The target is the phosphocarrier protein HPr from Bacillota.

Target sequence: MISKNVKVEVALREEDRPIAFLVQMASQFESKILFETGNKQVNVKSMMGMMSLGLDLDRLEDLTVVADGVDEEEAVSKIEYYLTKGA

Starting nanobody, numbered sequentially along the chain: QVQLQESGGGLVQAGGSLRLSCTTSGFTSDAGRESWFRQAPGEEREFVGAIVWFFGVTDYADSVKGRFTISRDNAKNTFYLQMNSLKTEDTAVYYCAKGENPGTGRSTSSMDYWGQGTQVTVSS

This is the structural model for those sequences.
């Protein structure tokens, strides 16, 4: 299991459907993947869970990406890249 | 200047296969989205499938799942649409498109570059 604090540094545009894309990307990995922010913990592979974060992703001051599985390092790396460089 | 060029369209019998290619000239990001769309006469362009290669994402319209496959050849700056088990309802002009930013490839409004289209005709 690994975790990493990530600051969202890109504007996540609605036209790019960032929530749907994160779910698609996370679902490619075998690892369990969570976003932790404040008192919330959200399964990144769950469309319903990720929709609850909605438009607030780019306003999060403290986001932790947690992955646990055989591909946990690649999963955190790709998600971090998207959130910091992807837009 | 980025330019996209489709090739490989033509006439094929129902049940047959066809492979389309989209070659990119100019620089584009490896992290962007690469999509195929199609348009039958009198209809709007509809999503067929997409690849976002850097992130390992592929996505397909329900109507083509299991029959169509998108792939990419990074060395040739080319991505492909392999169409198997073709049906007459697959008849359309097929367009390739690229968006510079990562994201789902489902929306035409998110595409920065378009090819000119290639006709695919599936006869019964």
């Amino acid at each position: 299991m690994i975790s990493k604090n990530v600051k969202v540094e890109v504007a996540l545009r609605e036209e790019d459907r960032p929530i749907a894309f994160l779910v698609q990307m996370a679902s490619q990995f075998e690892s369990k993947i969570l976003f932790e922010t404040g008192n919330k913990q959200v399964n990144v592979k769950s469309m319903m869970g990720m929709m609850s974060l909605g438009l607030d992703l780019d306003r999060l001051e403290d986001l932790t990406v947690v992955a646990d599985g055989v591909d946990e390092e690649e999963a955190v790396s790709k998600i971090e890249y998207y959130l910091t460089k992807g837009a | 200047q980025v330019q996209l060029q489709e090739s490989g369209g033509g006439l094929v019998q129902a049940g047959g296969s066809l492979r389309l290619s989209c070659t990119t000239s100019g620089f584009t990001s490896d992290a962007g989205r690469e999509s195929w769309f199609r348009q039958a006469p009198g209809e709007e362009r509809e999503f067929v499938g997409a690849i976002v290669w850097f992130f390992g994402v592929t996505d397909y319209a329900d109507s083509v799942k299991g029959r169509f496959t998108i792939s990419r050849d990074n060395a040739k700056n080319t991505f492909y649409l392999q169409m198997n088990s073709l049906k007459t309802e697959d008849t359309a002009v097929y367009y390739c498109a690229k968006g510079e930013n990562p994201g789902t490839g489902r929306s035409t409004s998110s595409m920065d570059y378009w090819g000119q289209g290639t006709q695919v005709t599936v006869s019964s």

All structures and binding effects here are model predictions, and experiments might show something different.

Q: What does N101R, in the binder's CDR3 loop, do to the starting design?

A: Predicted affinity rises, and this variant becomes the reference, the design on which the next step builds. N101 only grazes target R13, D16, G86 and A87. The longer arginine lies against R13 and D16 and forms a salt bridge with D16. It also brings a positive charge near target R13, although a similar unfavorable pairing between R13 and binder R33 disappears. The added salt bridge probably accounts for the gain.

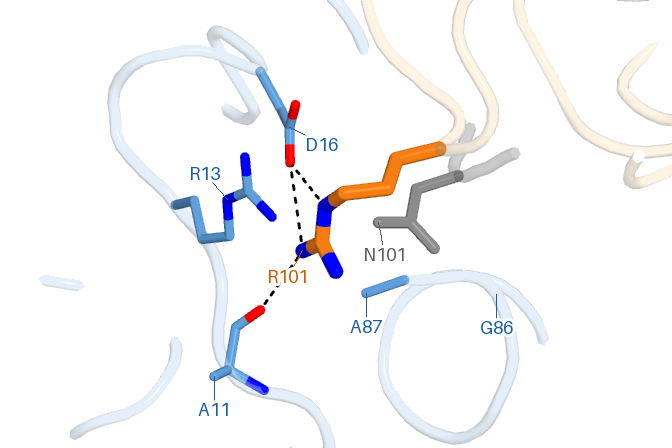
N101R beside target R13, D16, G86 and A87, with the old side chain in gray, the new one in orange and target residues in blue. Here and below, any dashes link polar atoms that lie close in one sampled model; a bond that most other predictions lack is treated as absent in the text.

Q: How does P102K, at the next CDR3 position, compare?

A: It is predicted to be deleterious, so proline stays. P102 nestles against target F21, Y82 and G86, whereas lysine finds no lasting partner. The binder shifts, picking up a salt bridge from its D59 to target R17 but losing the one from its R33 to target D16. A compact, nonpolar ring seems to suit this aromatic patch better than a flexible, charged chain.

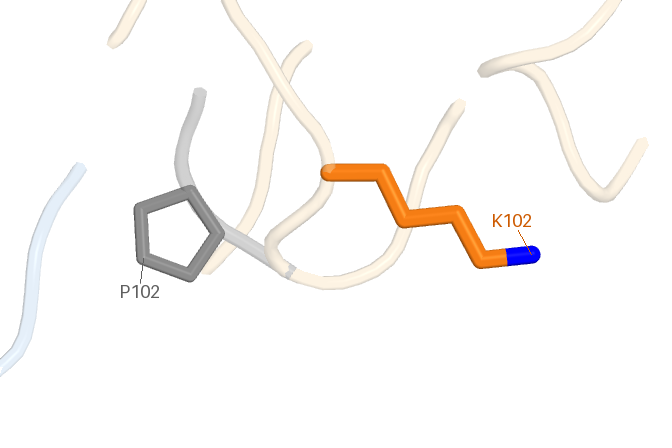
P102K, with the earlier binder superimposed on the new pose and no target residue near enough to be drawn.

Q: And P102H at the same position?

A: The calculation disfavors this too. The model cannot place the variant with confidence, so there are no reliable new contacts to compare. Histidine offers a ring, but it may be too large or polar for the space by target F21 and Y82. Like lysine, it also gives up the backbone rigidity of proline.

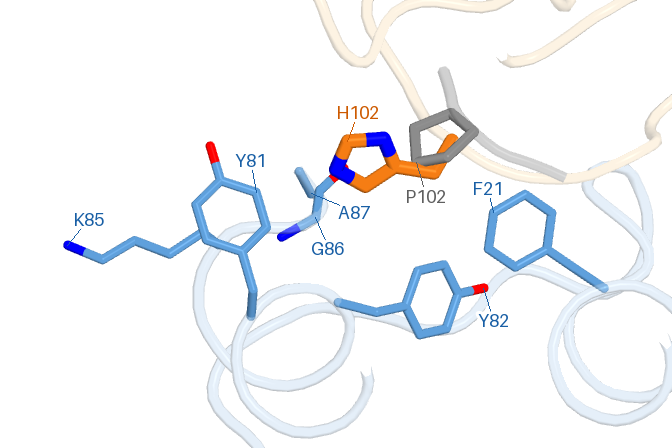
P102H with target F21, Y81, Y82, K85, G86 and A87.

Q: What follows from G103R, also in CDR3?

A: Predicted binding is much weaker, and glycine is retained. G103 just brushes target D16 and F21, and the arginine variant has no dependable binding geometry. An acidic neighbor is evidently not enough to make arginine useful. The loop may need glycine's small size or its freedom to bend.

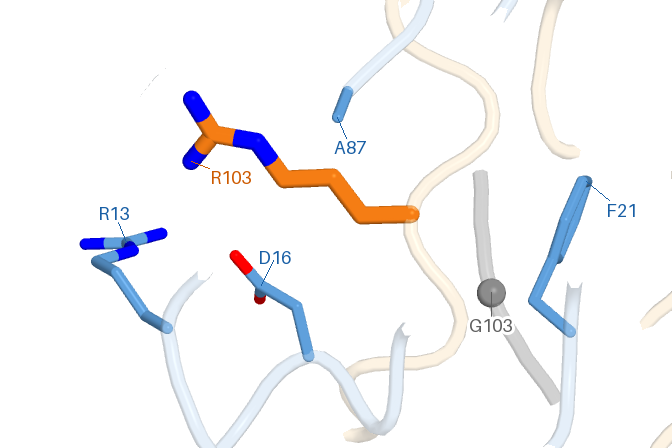
G103R with target R13, D16, F21 and A87.

Q: What happens when F55Y in CDR2 is combined with T104Y in CDR3?

A: The pair is predicted to stabilize the complex, and both substitutions join R101 in the reference. Like the phenylalanine before it, Y55 rests on target F21, M25 and Y82. It trades contact with target Y81 for K78 and adds a backbone hydrogen bond to Q28.

T104 touches target A20, F21 and Q24. Y104 keeps these, reaches R17, hydrogen bonds to Q24 and makes a backbone-to-backbone hydrogen bond with D16, while binder R101 loses some contact with D16. Fuller coverage of this largely helical surface may explain the gain, but neither substitution can be credited alone.

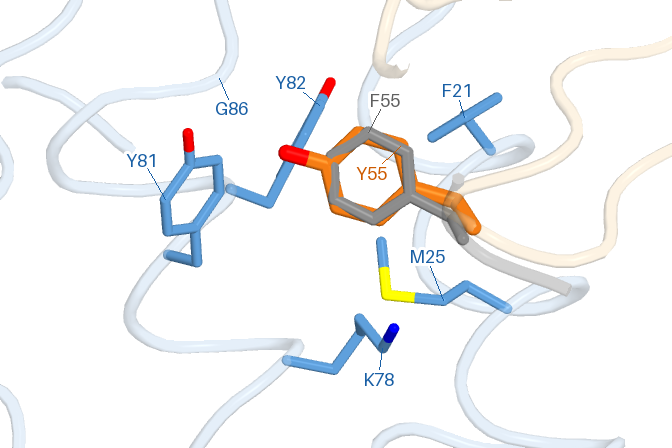
F55Y among target F21, M25, K78, Y81, Y82 and G86.

Q: What is the effect of R33A in CDR1?

A: Predicted affinity falls sharply, so the reference keeps R33. The arginine forms a salt bridge with target D16, and the short, uncharged alanine makes no consistent contact. CDR3 is affected as well: binder P102 loses contact with target F21 and A87, and binder Y104 loses its backbone bond to D16. This suggests that R33 both supplies a charge pair and helps seat the neighboring loop.

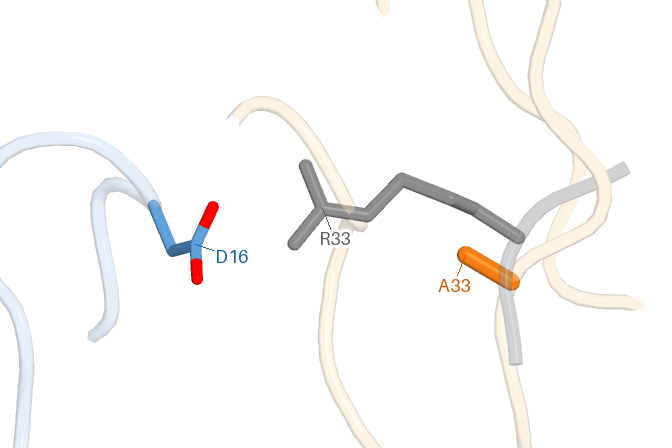
R33A beside target D16.

Q: How do R33E and Y55F fare together?

A: They are predicted to destabilize the complex, and neither is kept. Glutamate loses the salt bridge to target D16, whose charge it shares, and finds no other steady partner. F55 preserves the tyrosine's contacts, including the backbone bond to target Q28, and adds Y81. Target R17 gains a salt bridge with binder D59 and a backbone hydrogen bond with binder Y104, without making up the difference. The charge reversal is the likelier cause, given R33A, although this step does not isolate it.

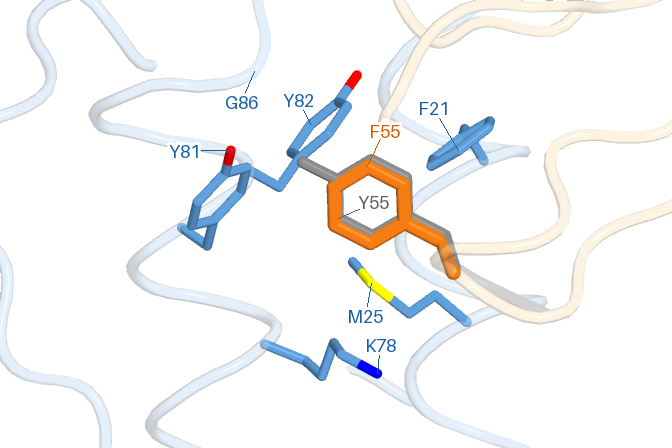
Y55F among target F21, M25, K78, Y81, Y82 and G86.

Q: What about F54W with G56H, both in CDR2?

A: Predicted binding is weaker, leaving the reference unchanged. F54 lies against target K78 and Y81 and has a backbone hydrogen bond to K78. Tryptophan holds on to K78 but loses Y81. H56 presses against target Q28, which glycine hardly reaches, while the backbone bonds from binder Y55 to Q28 and from binder T58 to target Q24 disappear. Extra bulk at either position may disturb how the loop lies along the helices.

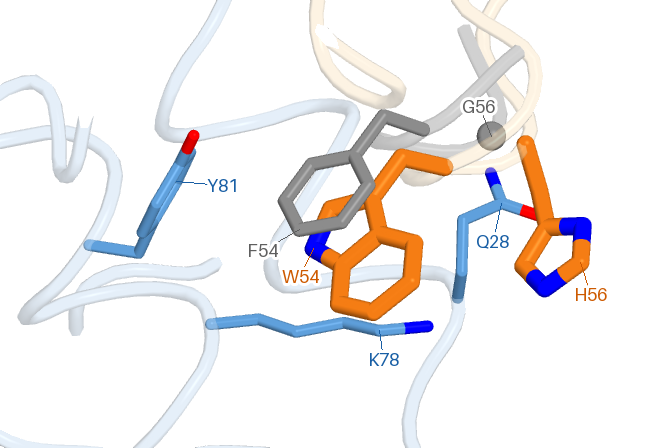
F54W and G56H with target Q28, K78 and Y81.

Q: How does the complex respond to V57Y in CDR2?

A: This substitution is strongly disfavored by the calculation and is dropped. V57 fits against target F21, Q24 and M25 on the face of a helix. With tyrosine, the binder's placement becomes uncertain, so contacts cannot establish the cause. A plausible reading is that a site suited to a small, branched side chain has no room for an aromatic ring.

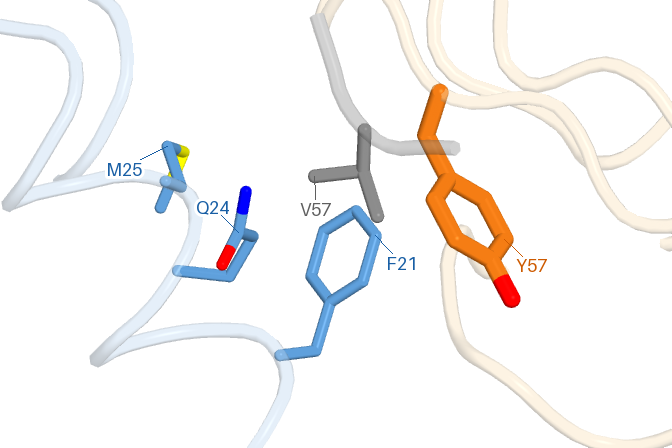
V57Y with target F21, Q24 and M25.

Q: What comes of pairing R33Y in CDR1 with G56K in CDR2?

A: The combination is predicted to be highly deleterious and is not carried forward. Y33 only skims target D16 and A87, with no salt bridge. K56 gains a backbone hydrogen bond to target Q28, and binder D59 and R106 engage target R17. However, binder F54 loses its backbone bond to target K78, and binder P102 leaves target F21. The result fits a need for positive charge at position 33, though K56 may share responsibility.

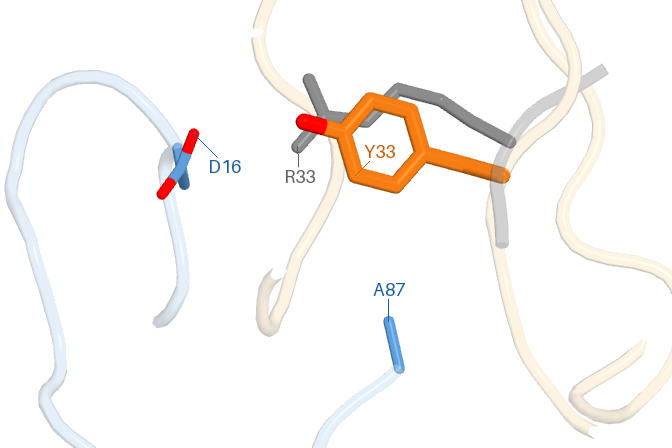
R33Y with target D16 and A87.

Q: What do Y55M and Y104N do in combination?

A: Predicted affinity drops steeply, and both tyrosines stay. In the reference, both touch target F21, with Y55 extending to M25, K78 and Y82 and Y104 to R17, A20 and Q24. The variant yields no trustworthy arrangement of the complex. Methionine is nonpolar but lacks a flat ring, and asparagine is short and polar, so either could weaken the packing around F21.

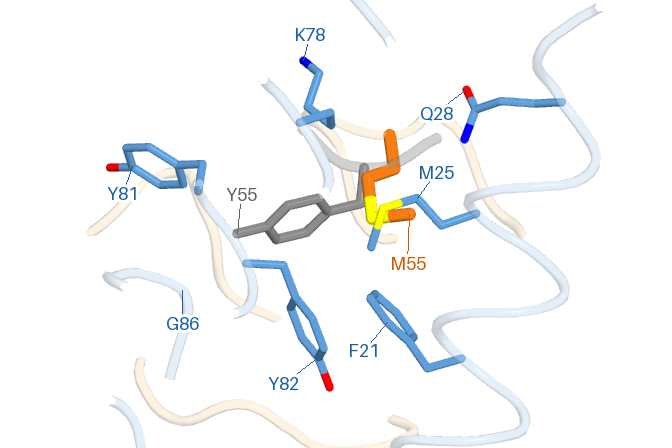
Y55M superimposed on the earlier design's pose, with target F21, M25, Q28, K78, Y81 and Y82.

Q: What does Y55Q do as a single substitution?

A: It is predicted to destabilize the complex severely, so Y55 remains. Glutamine still touches target F21 and M25 but gives up K78, Y82 and the backbone bond to Q28. The binder settles differently, bringing its A31 against target Y81 and Y82 and its S110 within hydrogen-bonding distance of target D16. Meanwhile binder F54 and V57 lose part of their hold. An aromatic ring at position 55 appears to anchor CDR2 in a way that a flexible amide cannot.

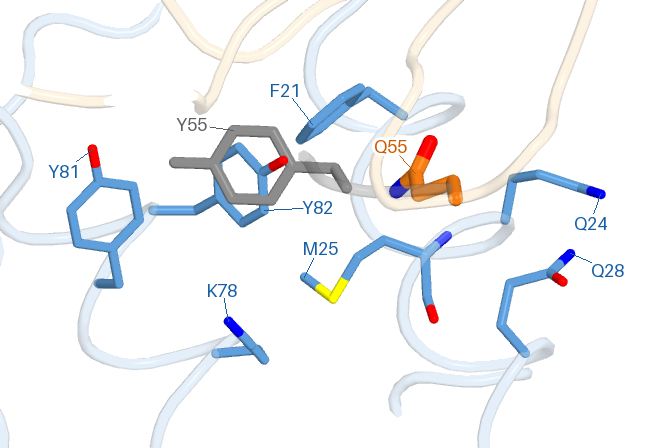
Y55Q with target F21, Q24, M25, Q28, K78, Y81 and Y82.

Q: How does the calculation treat Y55N together with Y104D?

A: It disfavors them heavily, and the reference stands. No reliable binding mode emerges to compare with the broad contacts of the two tyrosines. Both replacements are small and polar, probably a poor match for the surface around target F21. Aspartate might also be repelled by target D16, although target R17 is nearby too. The separate effects cannot be resolved.

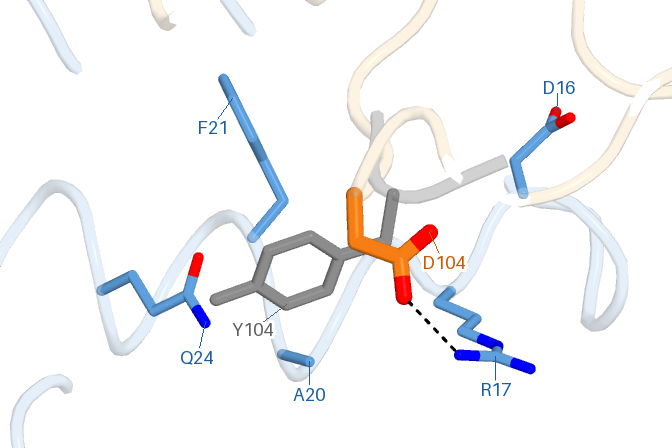
Y104D with target D16, R17, A20, F21 and Q24.

Q: What is the result of G103Y in CDR3?

A: Predicted affinity falls, so glycine is kept. Tyrosine leans on target D16 and R17, where glycine makes only glancing contact with D16 and F21, and binder R101 regains close contact with D16. But binder R33 loses its salt bridge, and binder F54 and Y55 no longer lie against target K78. Together with G103R, this suggests that a large side chain here disrupts interactions worth more than any it adds.

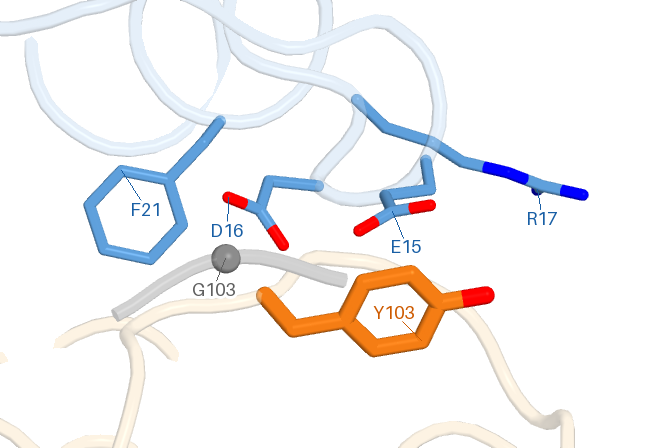
G103Y with target E15, D16, R17 and F21.

Q: What happens with Y104L, one position along?

A: Leucine is predicted to be beneficial and enters the reference. It keeps the backbone-to-backbone bond with target D16 and the contacts with R17, A20 and F21. The tyrosine's contact and hydrogen bond with target Q24 are lost, as is the contact between binder P102 and target A87. These losses do not explain the gain. Leucine may simply fit the nonpolar patch more comfortably, and an aromatic ring does not seem necessary here.

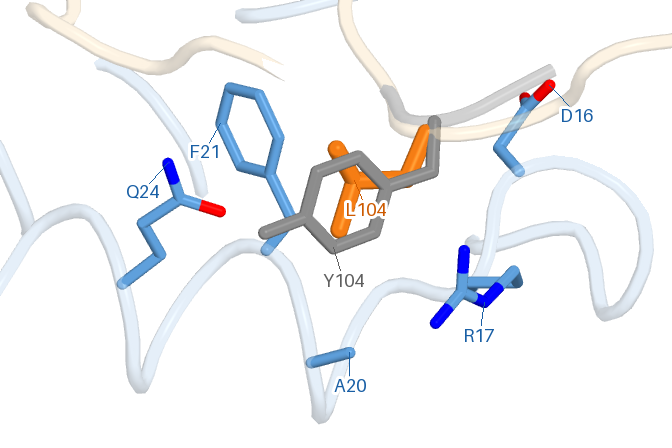
Y104L with target D16, R17, A20, F21 and Q24.

Q: How does the binder fare with Y55N in CDR2 and R101A in CDR3?

A: Predicted binding is far weaker, and neither substitution is adopted. In the reference, Y55 spans target F21, M25, K78, Y81 and Y82, while R101 forms salt bridges with target E15 and D16. The variant cannot be positioned with any certainty. Removing both an aromatic anchor and a charge partner probably undermines two parts of the interface, in unknown proportions.

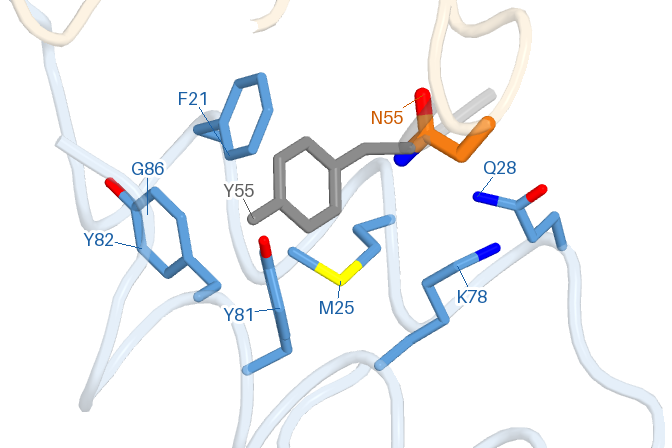
Y55N superimposed on the earlier design's pose, with target F21, M25, Q28, K78, Y81 and Y82.

Q: Which design ranks highest overall?

A: The variant carrying F55Y, N101R and T104L relative to the start ranks highest. Its predicted binding is much stronger than that of the starting design, and its interface is modelled with moderate confidence.

Final sequence: QVQLQESGGGLVQAGGSLRLSCTTSGFTSDAGRESWFRQAPGEEREFVGAIVWFYGVTDYADSVKGRFTISRDNAKNTFYLQMNSLKTEDTAVYYCAKGERPGLGRSTSSMDYWGQGTQVTVSS

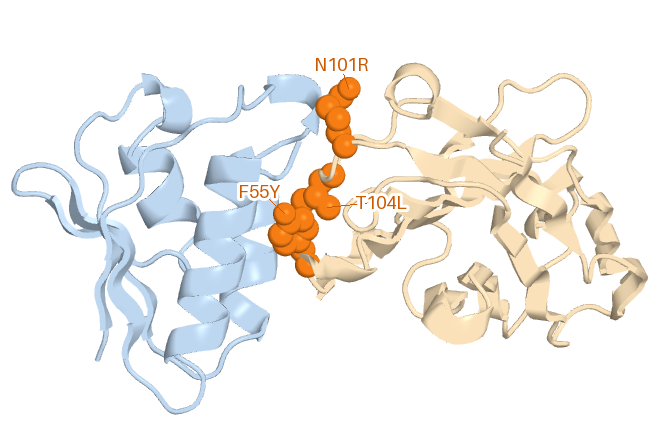
The whole final complex, with the target in pale blue, the binder in pale orange and side chains that differ from the start as orange spheres.

Q: What does this target want from a binder?

A: The predictions favor nonpolar coverage of the helical surface formed by target F21, M25, Y81 and Y82. On the binder, that means aromatic residues at 54 and 55, compact valines at 52 and 57, and proline at 102. Leucine is preferred to tyrosine at 104, where the backbone pairs with that of target D16. Beside this patch, the predictions favor binder arginines at 33 and 101, both bridging to target D16 and the latter also to E15, even with target R13 nearby.

The calculation disfavors removing the charge of R33, putting a polar amide at 55, replacing P102 with lysine or histidine, and adding bulk at 57 or 103. Larger residues at 54 and 56 and small polar ones at 104 also look unfavorable, although they appear only in paired substitutions. Overall, the predictions favor keeping the D16 salt bridges and the close fit around F21 over gaining contacts at their expense.